# Side-chain changes at a nanobody interface with a bacterial cupin

The starting design is a 122-residue nanobody (VHH) that sits against strands and loops of its target, a bacterial cupin, using its CDR loops and part of its framework.

Target sequence: MIKRENDMVTEIRERMRGGEGQVIIKHLFKPGEFAGNARLCAHLTLGPGCSIGLHDHQHEEEIFYIIAGEGLLLERPDGPEQVLRSGDAAINQHGSSHSIRNGSDQPLELLALILLTP

Starting design: QVQLVESGGGLVQAGGSLRLSCAASGSSISLYIVGWYRQAPGKQRELVAVILPGGETSYADSVEGRSTISSDNAKNTVYLQLSSLKPEDTAVYYCNAWVTLGSTRPGNYAYWGQGTQVTVSS

This is the structural model for those sequences.
């Protein structure tokens, strides 16, 4: 099955996970369109100053792959922010926390994949 | 591909109001997500307000209840109405425009104006 960009479902979440601003979520495929044990396969865009707040994952893991721009990843409230650039990937596994913010003046674009674990 | 020019800044007394304008040319502003930002001396630029192509708006906590973002598509202009101004609102105010749908690859671009100075005196 091929999905053309114009046929992808797009949603906007305000203050996602307690973050700032908007996250634009373009679902590449929705649940039911893939057989794999996943709940999210989407292209995320964060405008300048937008973020996904710090949150944890239970019985799942999330992969970020940076398509364009620059993201600041945080894995704990008092930890260092790590810079992710185009081509970089991060995984947040069961029981771990993460956030990501766009501290730059250009859009941040990333692929997000959430895999379910037992 | 879109050019943005901010205007409407100036000196205003505390408690006063100003309307900032973000006039667009080269493309229709209605195709973009438009944000207003501000930067005080020595501080990082912060998000103030956003308006989406469909008209949905959101605001930073620092200006909650004291600002309104709106669009006039016929004039190709986005406005930021600031009221109950405080000295802490003194900053250069910038608008930007960015879009995620129909963008050229590898990604979207944010287009920025030059900024307009707002100075709030006591």
């Amino acid at each position: 099955m091929i999905k053309r960009e114009n046929d992808m479902v797009t949603e906007i979440r305000e203050r996602m996970r307690g973050g700032e601003g908007q996250v634009i979520i373009k679902h590449l495929f929705k649940p039911g369109e893939f057989a794999g044990n996943a709940r999210l396969c989407a292209h995320l865009t964060l405008g300048p100053g937008c973020s996904i707040g710090l949150h944890d994952h239970q019985h799942e893991e999330e992969i970020f792959y940076i398509i364009a721009g620059e993201g600041l990843l945080l894995e704990r409230p008092d930890g260092p922010e790590q810079v992710l650039r185009s081509g970089d990937a991060a995984i947040n596994q069961h029981g771990s926390s993460h956030s990501i913010r766009n501290g730059s003046d250009q859009p941040l674009e990333l692929l997000a994949l959430i895999l379910l674990t037992p | 591909q879109v050019q943005l020019v901010e205007s409407g800044g100036g000196l205003v007394q505390a408690g006063g109001s100003l309307r900032l304008s973000c006039a667009a040319s080269g493309s229709s502003i209605s195709l973009y997500i438009v944000g207003w930002y501000r930067q005080a001396p020595g501080k990082q630029r912060e998000l103030v307000a956003v308006i989406l192509p469909g008209g949905e708006t959101s605001y930073a906590d620092s200006v909650e209840g004291r600002s309104t973002i709106s669009s006039d598509n016929a004039k190709n202009t986005v406005y930021l109405q600031l009221s109950s101004l405080k000295p802490e609102d003194t900053a250069v105010y910038y608008c930007n425009a960015w879009v995620t749908l129909g963008s050229t690859r590898p990604g979207n671009y944010a287009y920025w104006g030059q900024g307009t100075q707002v100075t709030v005196s006591s």

Numbering is sequential along each chain and follows no antibody scheme. In CDR3, binder Trp98 lies across target Ile24, Thr45 through Pro48, and Pro107, while binder Ala110 meets target Gln106 and Pro107. Framework residues Tyr37 and Trp112 both touch target Pro48. In CDR2, binder Ser58 hydrogen-bonds to target Glu14 and Gln22, and nearby framework Asp61 forms a salt bridge with target Arg15.

Every structure and binding effect described here is computed rather than measured. Each mutant is made from, and compared with, the working design, meaning the best design so far.

## 1. Y59E

Binder Tyr59, in CDR2, makes a backbone hydrogen bond with target Arg15. From what the model says, Y59E likely diminishes binding, and it is not kept.

The backbone bond moves to target Glu14, and the binder shifts, with its Val50 and Ser58 losing target Gln22. Binder Asp61 ends up near target Glu14, suggesting that more negative charge suits this area poorly, although losing the ring may also matter.

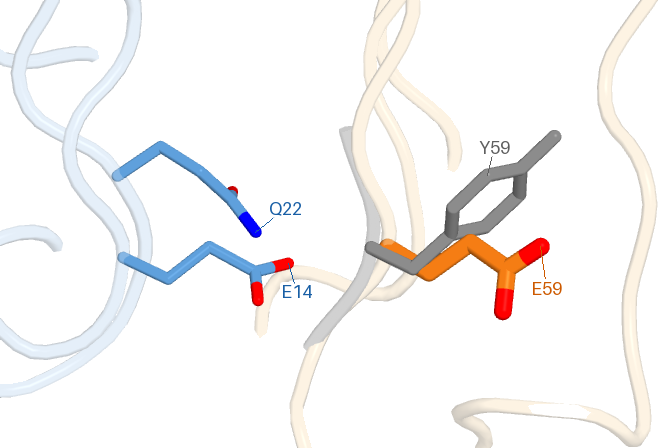
Y59E near target Glu14 and Gln22, with the old binder laid onto the new pose (old side chain gray, new one orange, target residues blue). Here and below, any dashes link polar atoms that lie close in one sampled model; the description keeps to bonds found in a majority of the models.

## 2. P106W

Binder Pro106, in CDR3, only grazes target Glu109. After P106W, the binder is predicted to hold the target more tightly, and this mutant becomes the working design.

The tryptophan finds no consistent partner here, so contacts do not explain the gain. Removing proline's backbone constraint may let the loop settle better.

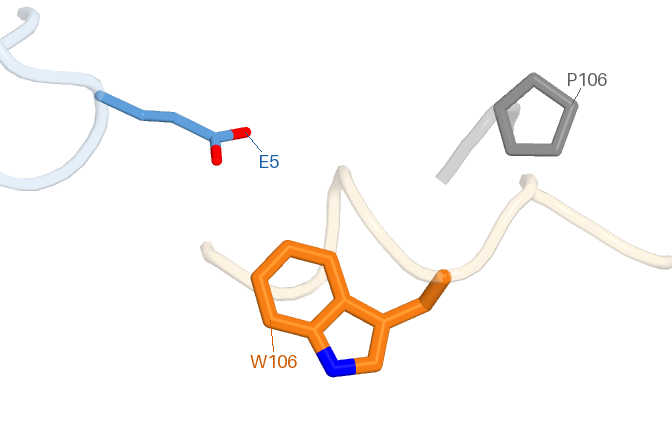
P106W near target Glu5, with the old binder laid onto the new pose.

## 3. S58G

Binder Ser58 hydrogen-bonds to target Glu14 and Gln22. Relative to the working design, S58G is predicted to be highly detrimental to binding, so serine stays.

The mutant cannot be placed reliably on the target. Glycine removes the hydroxyl and frees the backbone, either of which could undo a polar anchor for CDR2.

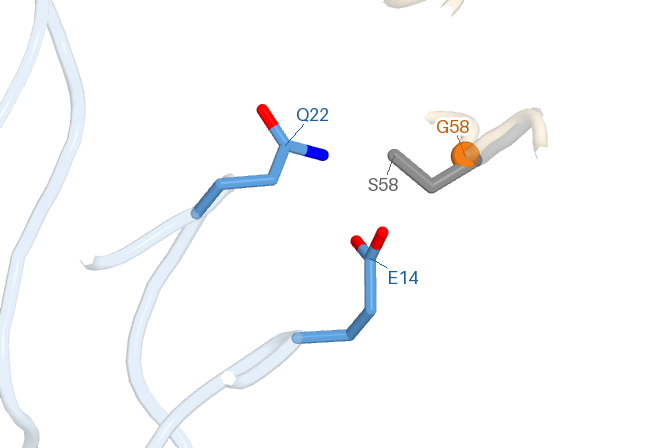
S58G near target Glu14 and Gln22, with the mutant laid onto the earlier pose.

## 4. A110I

Binder Ala110 rests against target Gln106 and makes a backbone hydrogen bond with it. Grafting A110I onto the working design greatly loosens its modelled grip, and the change is dropped.

Isoleucine touches target Pro48, Gln106 and Pro107, but the hydrogen bond disappears and binder Trp98 loses target Leu46. The branched side chain probably holds the backbone too far from the target.

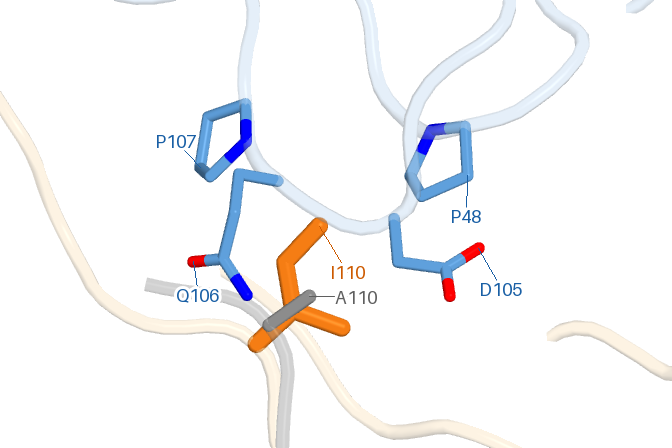
A110I among target Pro48, Asp105, Gln106 and Pro107.

## 5. A110E

This change puts an acid in place of binder Ala110, against target Gln106. Taken alone, the A110E mutant is expected to bind far less tightly than the working design, and alanine is retained.

No dependable pose emerges. A long, charged side chain is probably difficult to fit and keep hydrated where the chains approach so closely.

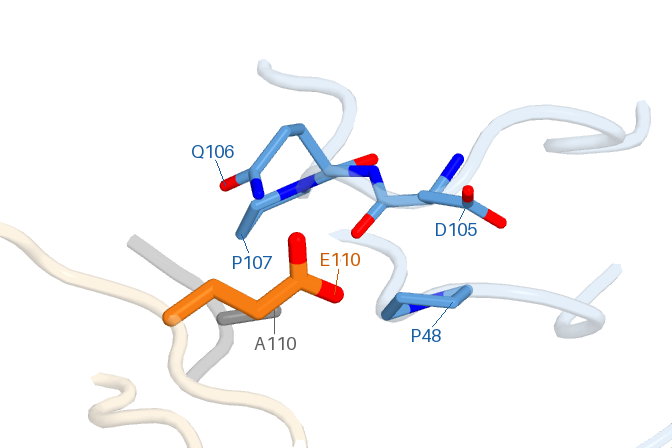
A110E among target Pro48, Asp105, Gln106 and Pro107, with the mutant laid onto the earlier pose.

## 6. E56L, T104V and N108K

Binder Glu56 lies near the like-charged target Glu14, and binder Thr104 brushes target Glu5 and Lys26. Binder Asn108 touches target Pro107 and Glu109, hydrogen-bonding to the latter. Versus the working design, this mutant is predicted to be much the weaker binder and is set aside.

Its placement is uncertain. Losing the asparagine's hydrogen bond is a plausible cost, even with lysine offering a complementary charge, but no single change can be blamed.

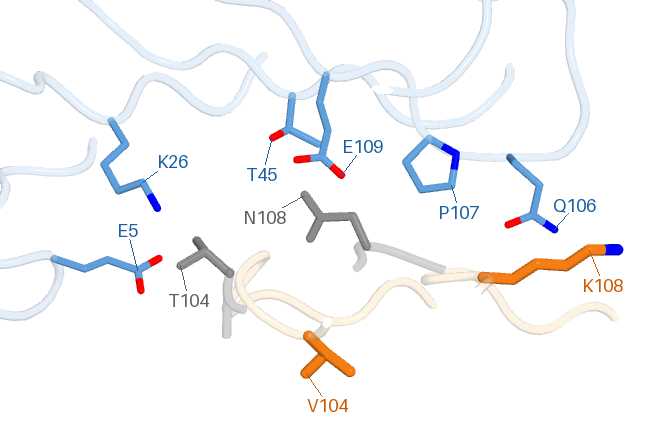
N108K and T104V near target Glu5, Lys26, Pro107 and Glu109, with the mutant laid onto the earlier pose.

## 7. W98Y, L101V and Y109R

Binder Trp98 covers target Ile24 and Leu46 through Pro48, binder Leu101 touches target Ile12, and binder Tyr109 skims target Gln106 and Pro107. According to the model, these changes likely diminish binding greatly, and the mutant is discarded.

In a shifted pose, binder Tyr98 touches only target Gly47 and Pro107. Binder Val101 meets target Glu5, and binder Arg109 makes a backbone hydrogen bond with target Gln106. The smaller ring may be unable to span tryptophan's patch, though its effect is not isolated.

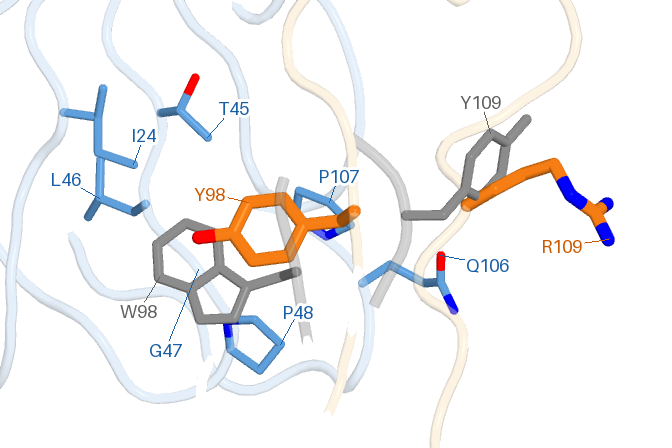
W98Y and Y109R with target Ile24, Thr45 through Pro48, Gln106 and Pro107.

## 8. L52F

Binder Leu52, in CDR2, leans on target Ile12. After L52F, the modelled binder holds on more loosely than the working design does, so leucine stays.

Phenylalanine reaches target Ile12 and Gln22, but binder Leu101 loses its own contact with that isoleucine. The larger ring may crowd out a useful neighbor.

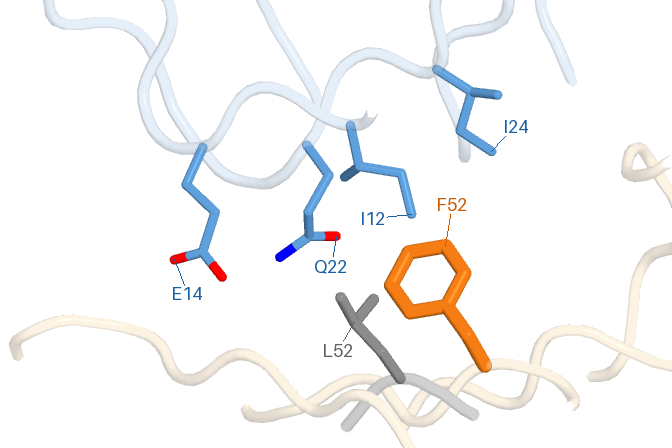
L52F beside target Ile12, Glu14, Gln22 and Ile24.

## 9. V50T

Binder Val50, in CDR2, sits against target Gln22. V50T is predicted to be beneficial for binding and joins P106W in the working design.

Threonine keeps the same contact, and no new hydrogen bond appears to explain the gain. It resembles valine in shape, and its hydroxyl may be a better neighbor for the polar glutamine.

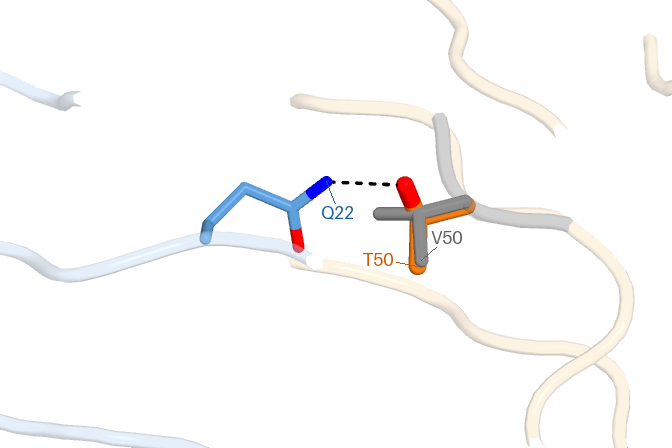
V50T beside target Gln22.

## 10. A110V

Binder Ala110 now nestles against target Pro48, Gln106 and Pro107, keeping its backbone hydrogen bond. Grafting A110V onto the working design loosens its predicted grip, and the change is not kept.

Valine preserves the packing but loses the bond, and binder Trp98 parts from target Pro48. This echoes isoleucine, with a milder penalty that fits a smaller excess of bulk.

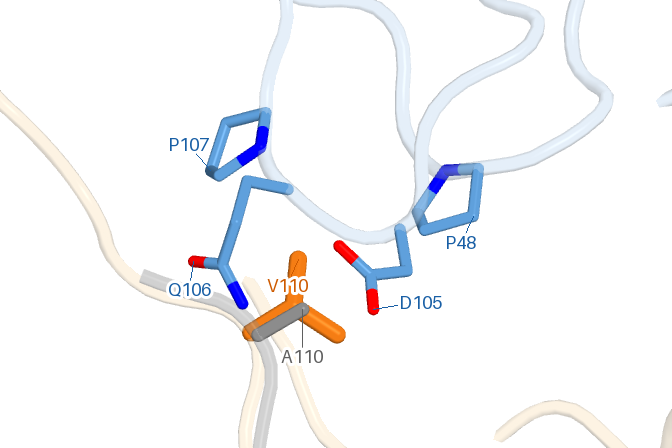
A110V among target Pro48, Asp105, Gln106 and Pro107.

## 11. E56Y, T104F and A110G

Aromatic rings replace binder Glu56, near target Glu14, and binder Thr104, which grazes target Glu5 and Lys26. Binder Ala110 loses its methyl group beside target Pro48, Gln106 and Pro107. By prediction, this mutant may well bind far less tightly than the working design, and it is dropped.

Binder Tyr56 reaches target Ile12, while binder Phe104 has no lasting partner. Glycine keeps the backbone hydrogen bond but loses alanine's packing. The methyl group may therefore fill useful space, although the other changes could share the blame.

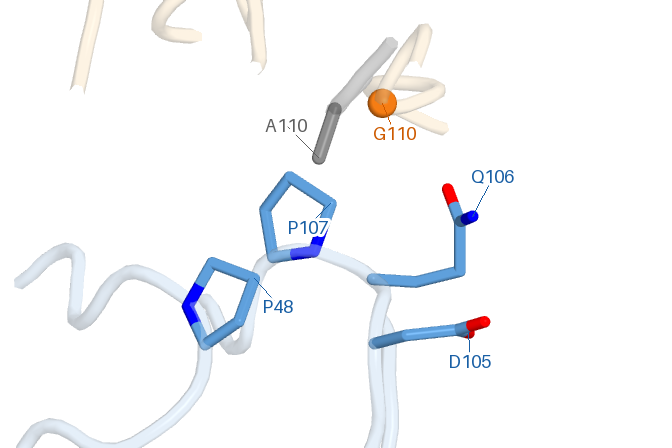
A110G among target Pro48, Asp105, Gln106 and Pro107.

## 12. I33N, L101I and Y109H

Binder Ile33, in CDR1, touches target Ile24, binder Leu101 touches target Ile12 and Ile24, and binder Tyr109 rests on target Gln106. Versus the working design, the mutant is computed to be a far weaker binder and is not carried forward.

The model settles on no reliable arrangement. A polar asparagine and a reshaped residue 101 might disrupt the binder's hydrophobic cover over target Ile24, but the three effects cannot be separated.

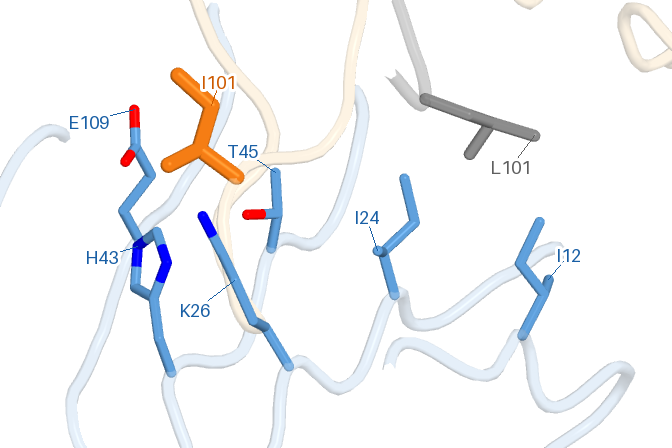
L101I near target Ile12, Ile24, Lys26 and Thr45, with the mutant laid onto the earlier pose.

## 13. L52I, R105L and G107D

Binder Leu52 now touches target Gln22, binder Arg105 forms a salt bridge with target Glu5, and binder Gly107 makes a backbone hydrogen bond with target Glu109. The model indicates that these changes likely diminish binding, so the working design stands.

Isoleucine keeps target Gln22. Binder Leu105 trades the salt bridge for a backbone bond with target Glu5 and contact with target His43. Binder Asp107 and Asn108 lack the earlier backbone bonds to target Glu109, possibly because the new acid repels it.

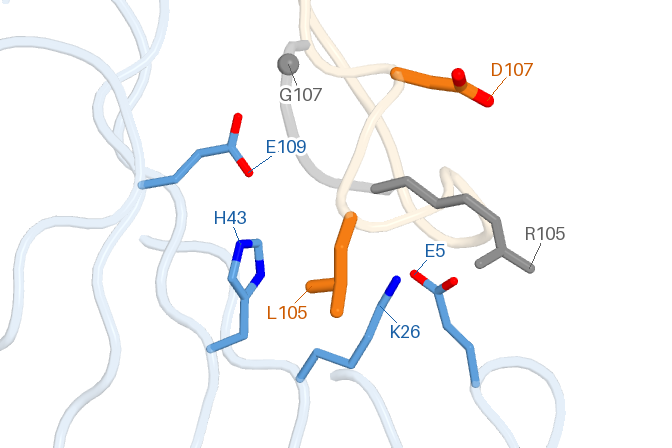
R105L and G107D near target Glu5, Lys26, His43 and Glu109.

## 14. Y109G

Binder Tyr109 lies against target Gln106. After Y109G, the binder is expected to hold on much more loosely than the working design does, and the change is discarded.

Glycine hardly reaches target Gln106 and Pro107. Binder Asn108 loses target Pro107 and its backbone bond to target Glu109, and binder Ser58 loses its bond to target Gln22. These wider losses suggest that glycine makes CDR3 too flexible.

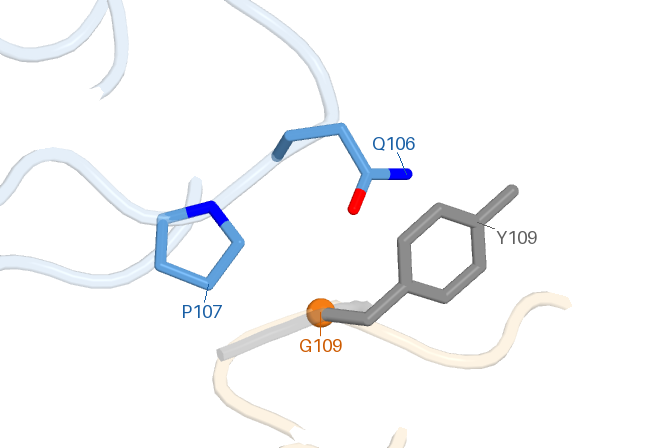
Y109G beside target Gln106 and Pro107.

## 15. Y59F, T100D and Y109R

Binder Tyr59 has a backbone hydrogen bond with target Arg15, binder Thr100 has no consistent partner, and binder Tyr109 touches target Gln106. Together, the changes are predicted to be beneficial for binding, and all three enter the working design.

Binder Phe59 and Asp100 make no lasting contact, and binder Arg109 only skims target Gln106 and Pro107. Elsewhere, binder Trp98 gains target Gln22, and binder Thr104 hydrogen-bonds to target Glu5. The benefit seems indirect, perhaps arising from loop shape, and cannot be credited to one change.

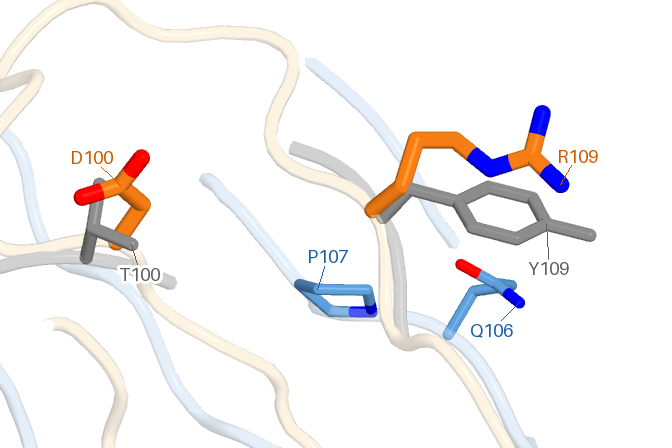
Y109R and T100D with target Gln106 and Pro107.

## 16. S58G, L101V and A110V

Binder Ser58 hydrogen-bonds to target Gln22, binder Leu101 now lacks a regular partner, and binder Ala110 keeps its packing and backbone bond at target Gln106. Grafting these changes onto the working design greatly loosens its computed grip, and none is kept.

The pose moves. Binder Gly58 makes a backbone bond with target Gln22, but binder Thr50, Leu52 and Trp98 all lose that residue. Binder Val101 grazes target Glu109, and binder Val110 again lacks alanine's hydrogen bond. S58G and A110V are each unfavorable alone, so both probably contribute.

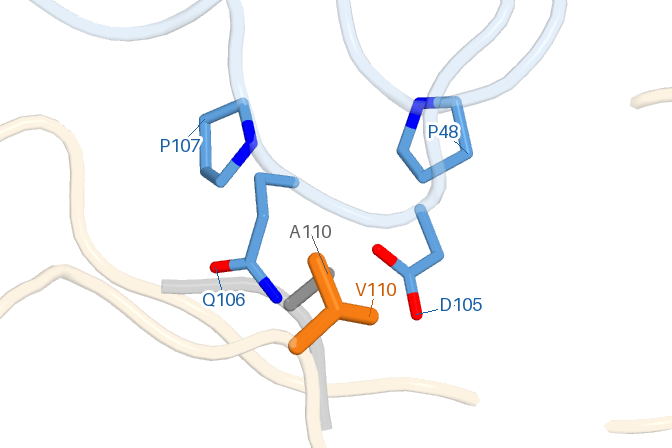
A110V among target Pro48, Asp105, Gln106 and Pro107.

## 17. E56L, S58G and S103R

Binder Glu56 and Ser103 have no consistent target contact in the working design, while binder Ser58 hydrogen-bonds to target Gln22. As modelled, this mutant may well bind less tightly, and it is set aside.

Binder Leu56 lies along target Thr10, Glu11 and Ile12, and binder Arg103 forms a salt bridge with target Glu5. However, glycine lacks serine's hydrogen bond, and the binder shifts, taking its Thr50, Leu52 and Trp98 off target Gln22. The new contacts apparently do not make up for that loss.

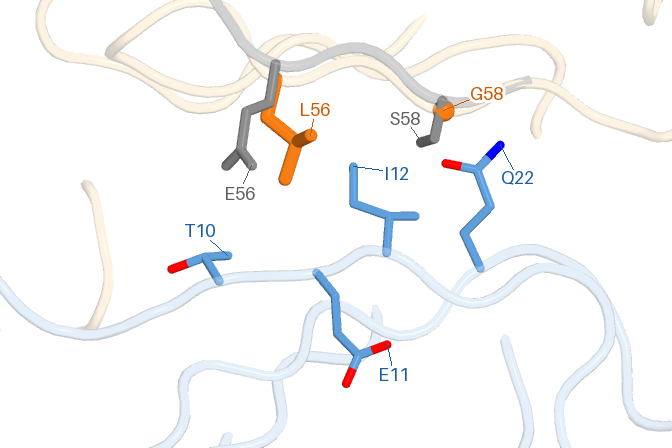
E56L and S58G near target Thr10, Glu11, Ile12 and Gln22, with the old binder laid onto the new pose.

## The resulting design

The best design overall is mutant 15, which carries V50T, Y59F, T100D, P106W and Y109R. It is predicted to bind far better than the starting design, and its interface is modelled with confidence.

Final design: QVQLVESGGGLVQAGGSLRLSCAASGSSISLYIVGWYRQAPGKQRELVATILPGGETSFADSVEGRSTISSDNAKNTVYLQLSSLKPEDTAVYYCNAWVDLGSTRWGNRAYWGQGTQVTVSS

In this complex, binder Trp106 rests on target Ile67, and framework Arg45 touches target Asp105 and hydrogen-bonds to the backbone of target Ser104.

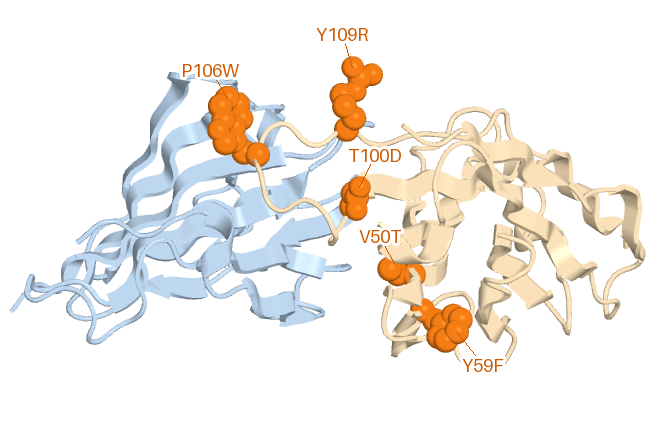
The final complex, with the target pale blue, the binder pale orange and side chains that differ from the start as orange spheres.

## What this target wants from a binder

The predictions favor an aromatic center, with binder Trp98 spanning target Gln22, Ile24 and Thr45 through Pro48, supported by binder Ile33, Tyr37 and Trp112. At binder position 110 they favor alanine, which packs while allowing the backbone bond to target Gln106. Around target Gln22, they favor small hydroxyl side chains at binder positions 50 and 58, and leucine over phenylalanine at 52.

At the edges, the favored design pairs binder Asp61 with target Arg15, binder Thr104 with target Glu5 and Lys26, and binder Gly107 and Asn108 with target Glu109. Tryptophan is preferred to proline at binder position 106.

On the binder, the predictions argue against glycine at 58 or 109, glutamate at 59, and branched or acidic side chains at 110. Combined changes also cast doubt, less directly, on a smaller ring at 98, a polar residue at 33 and an acid at 107. Added contacts are not favored when they come at the expense of those around target Gln22 or the backbone bond to target Gln106.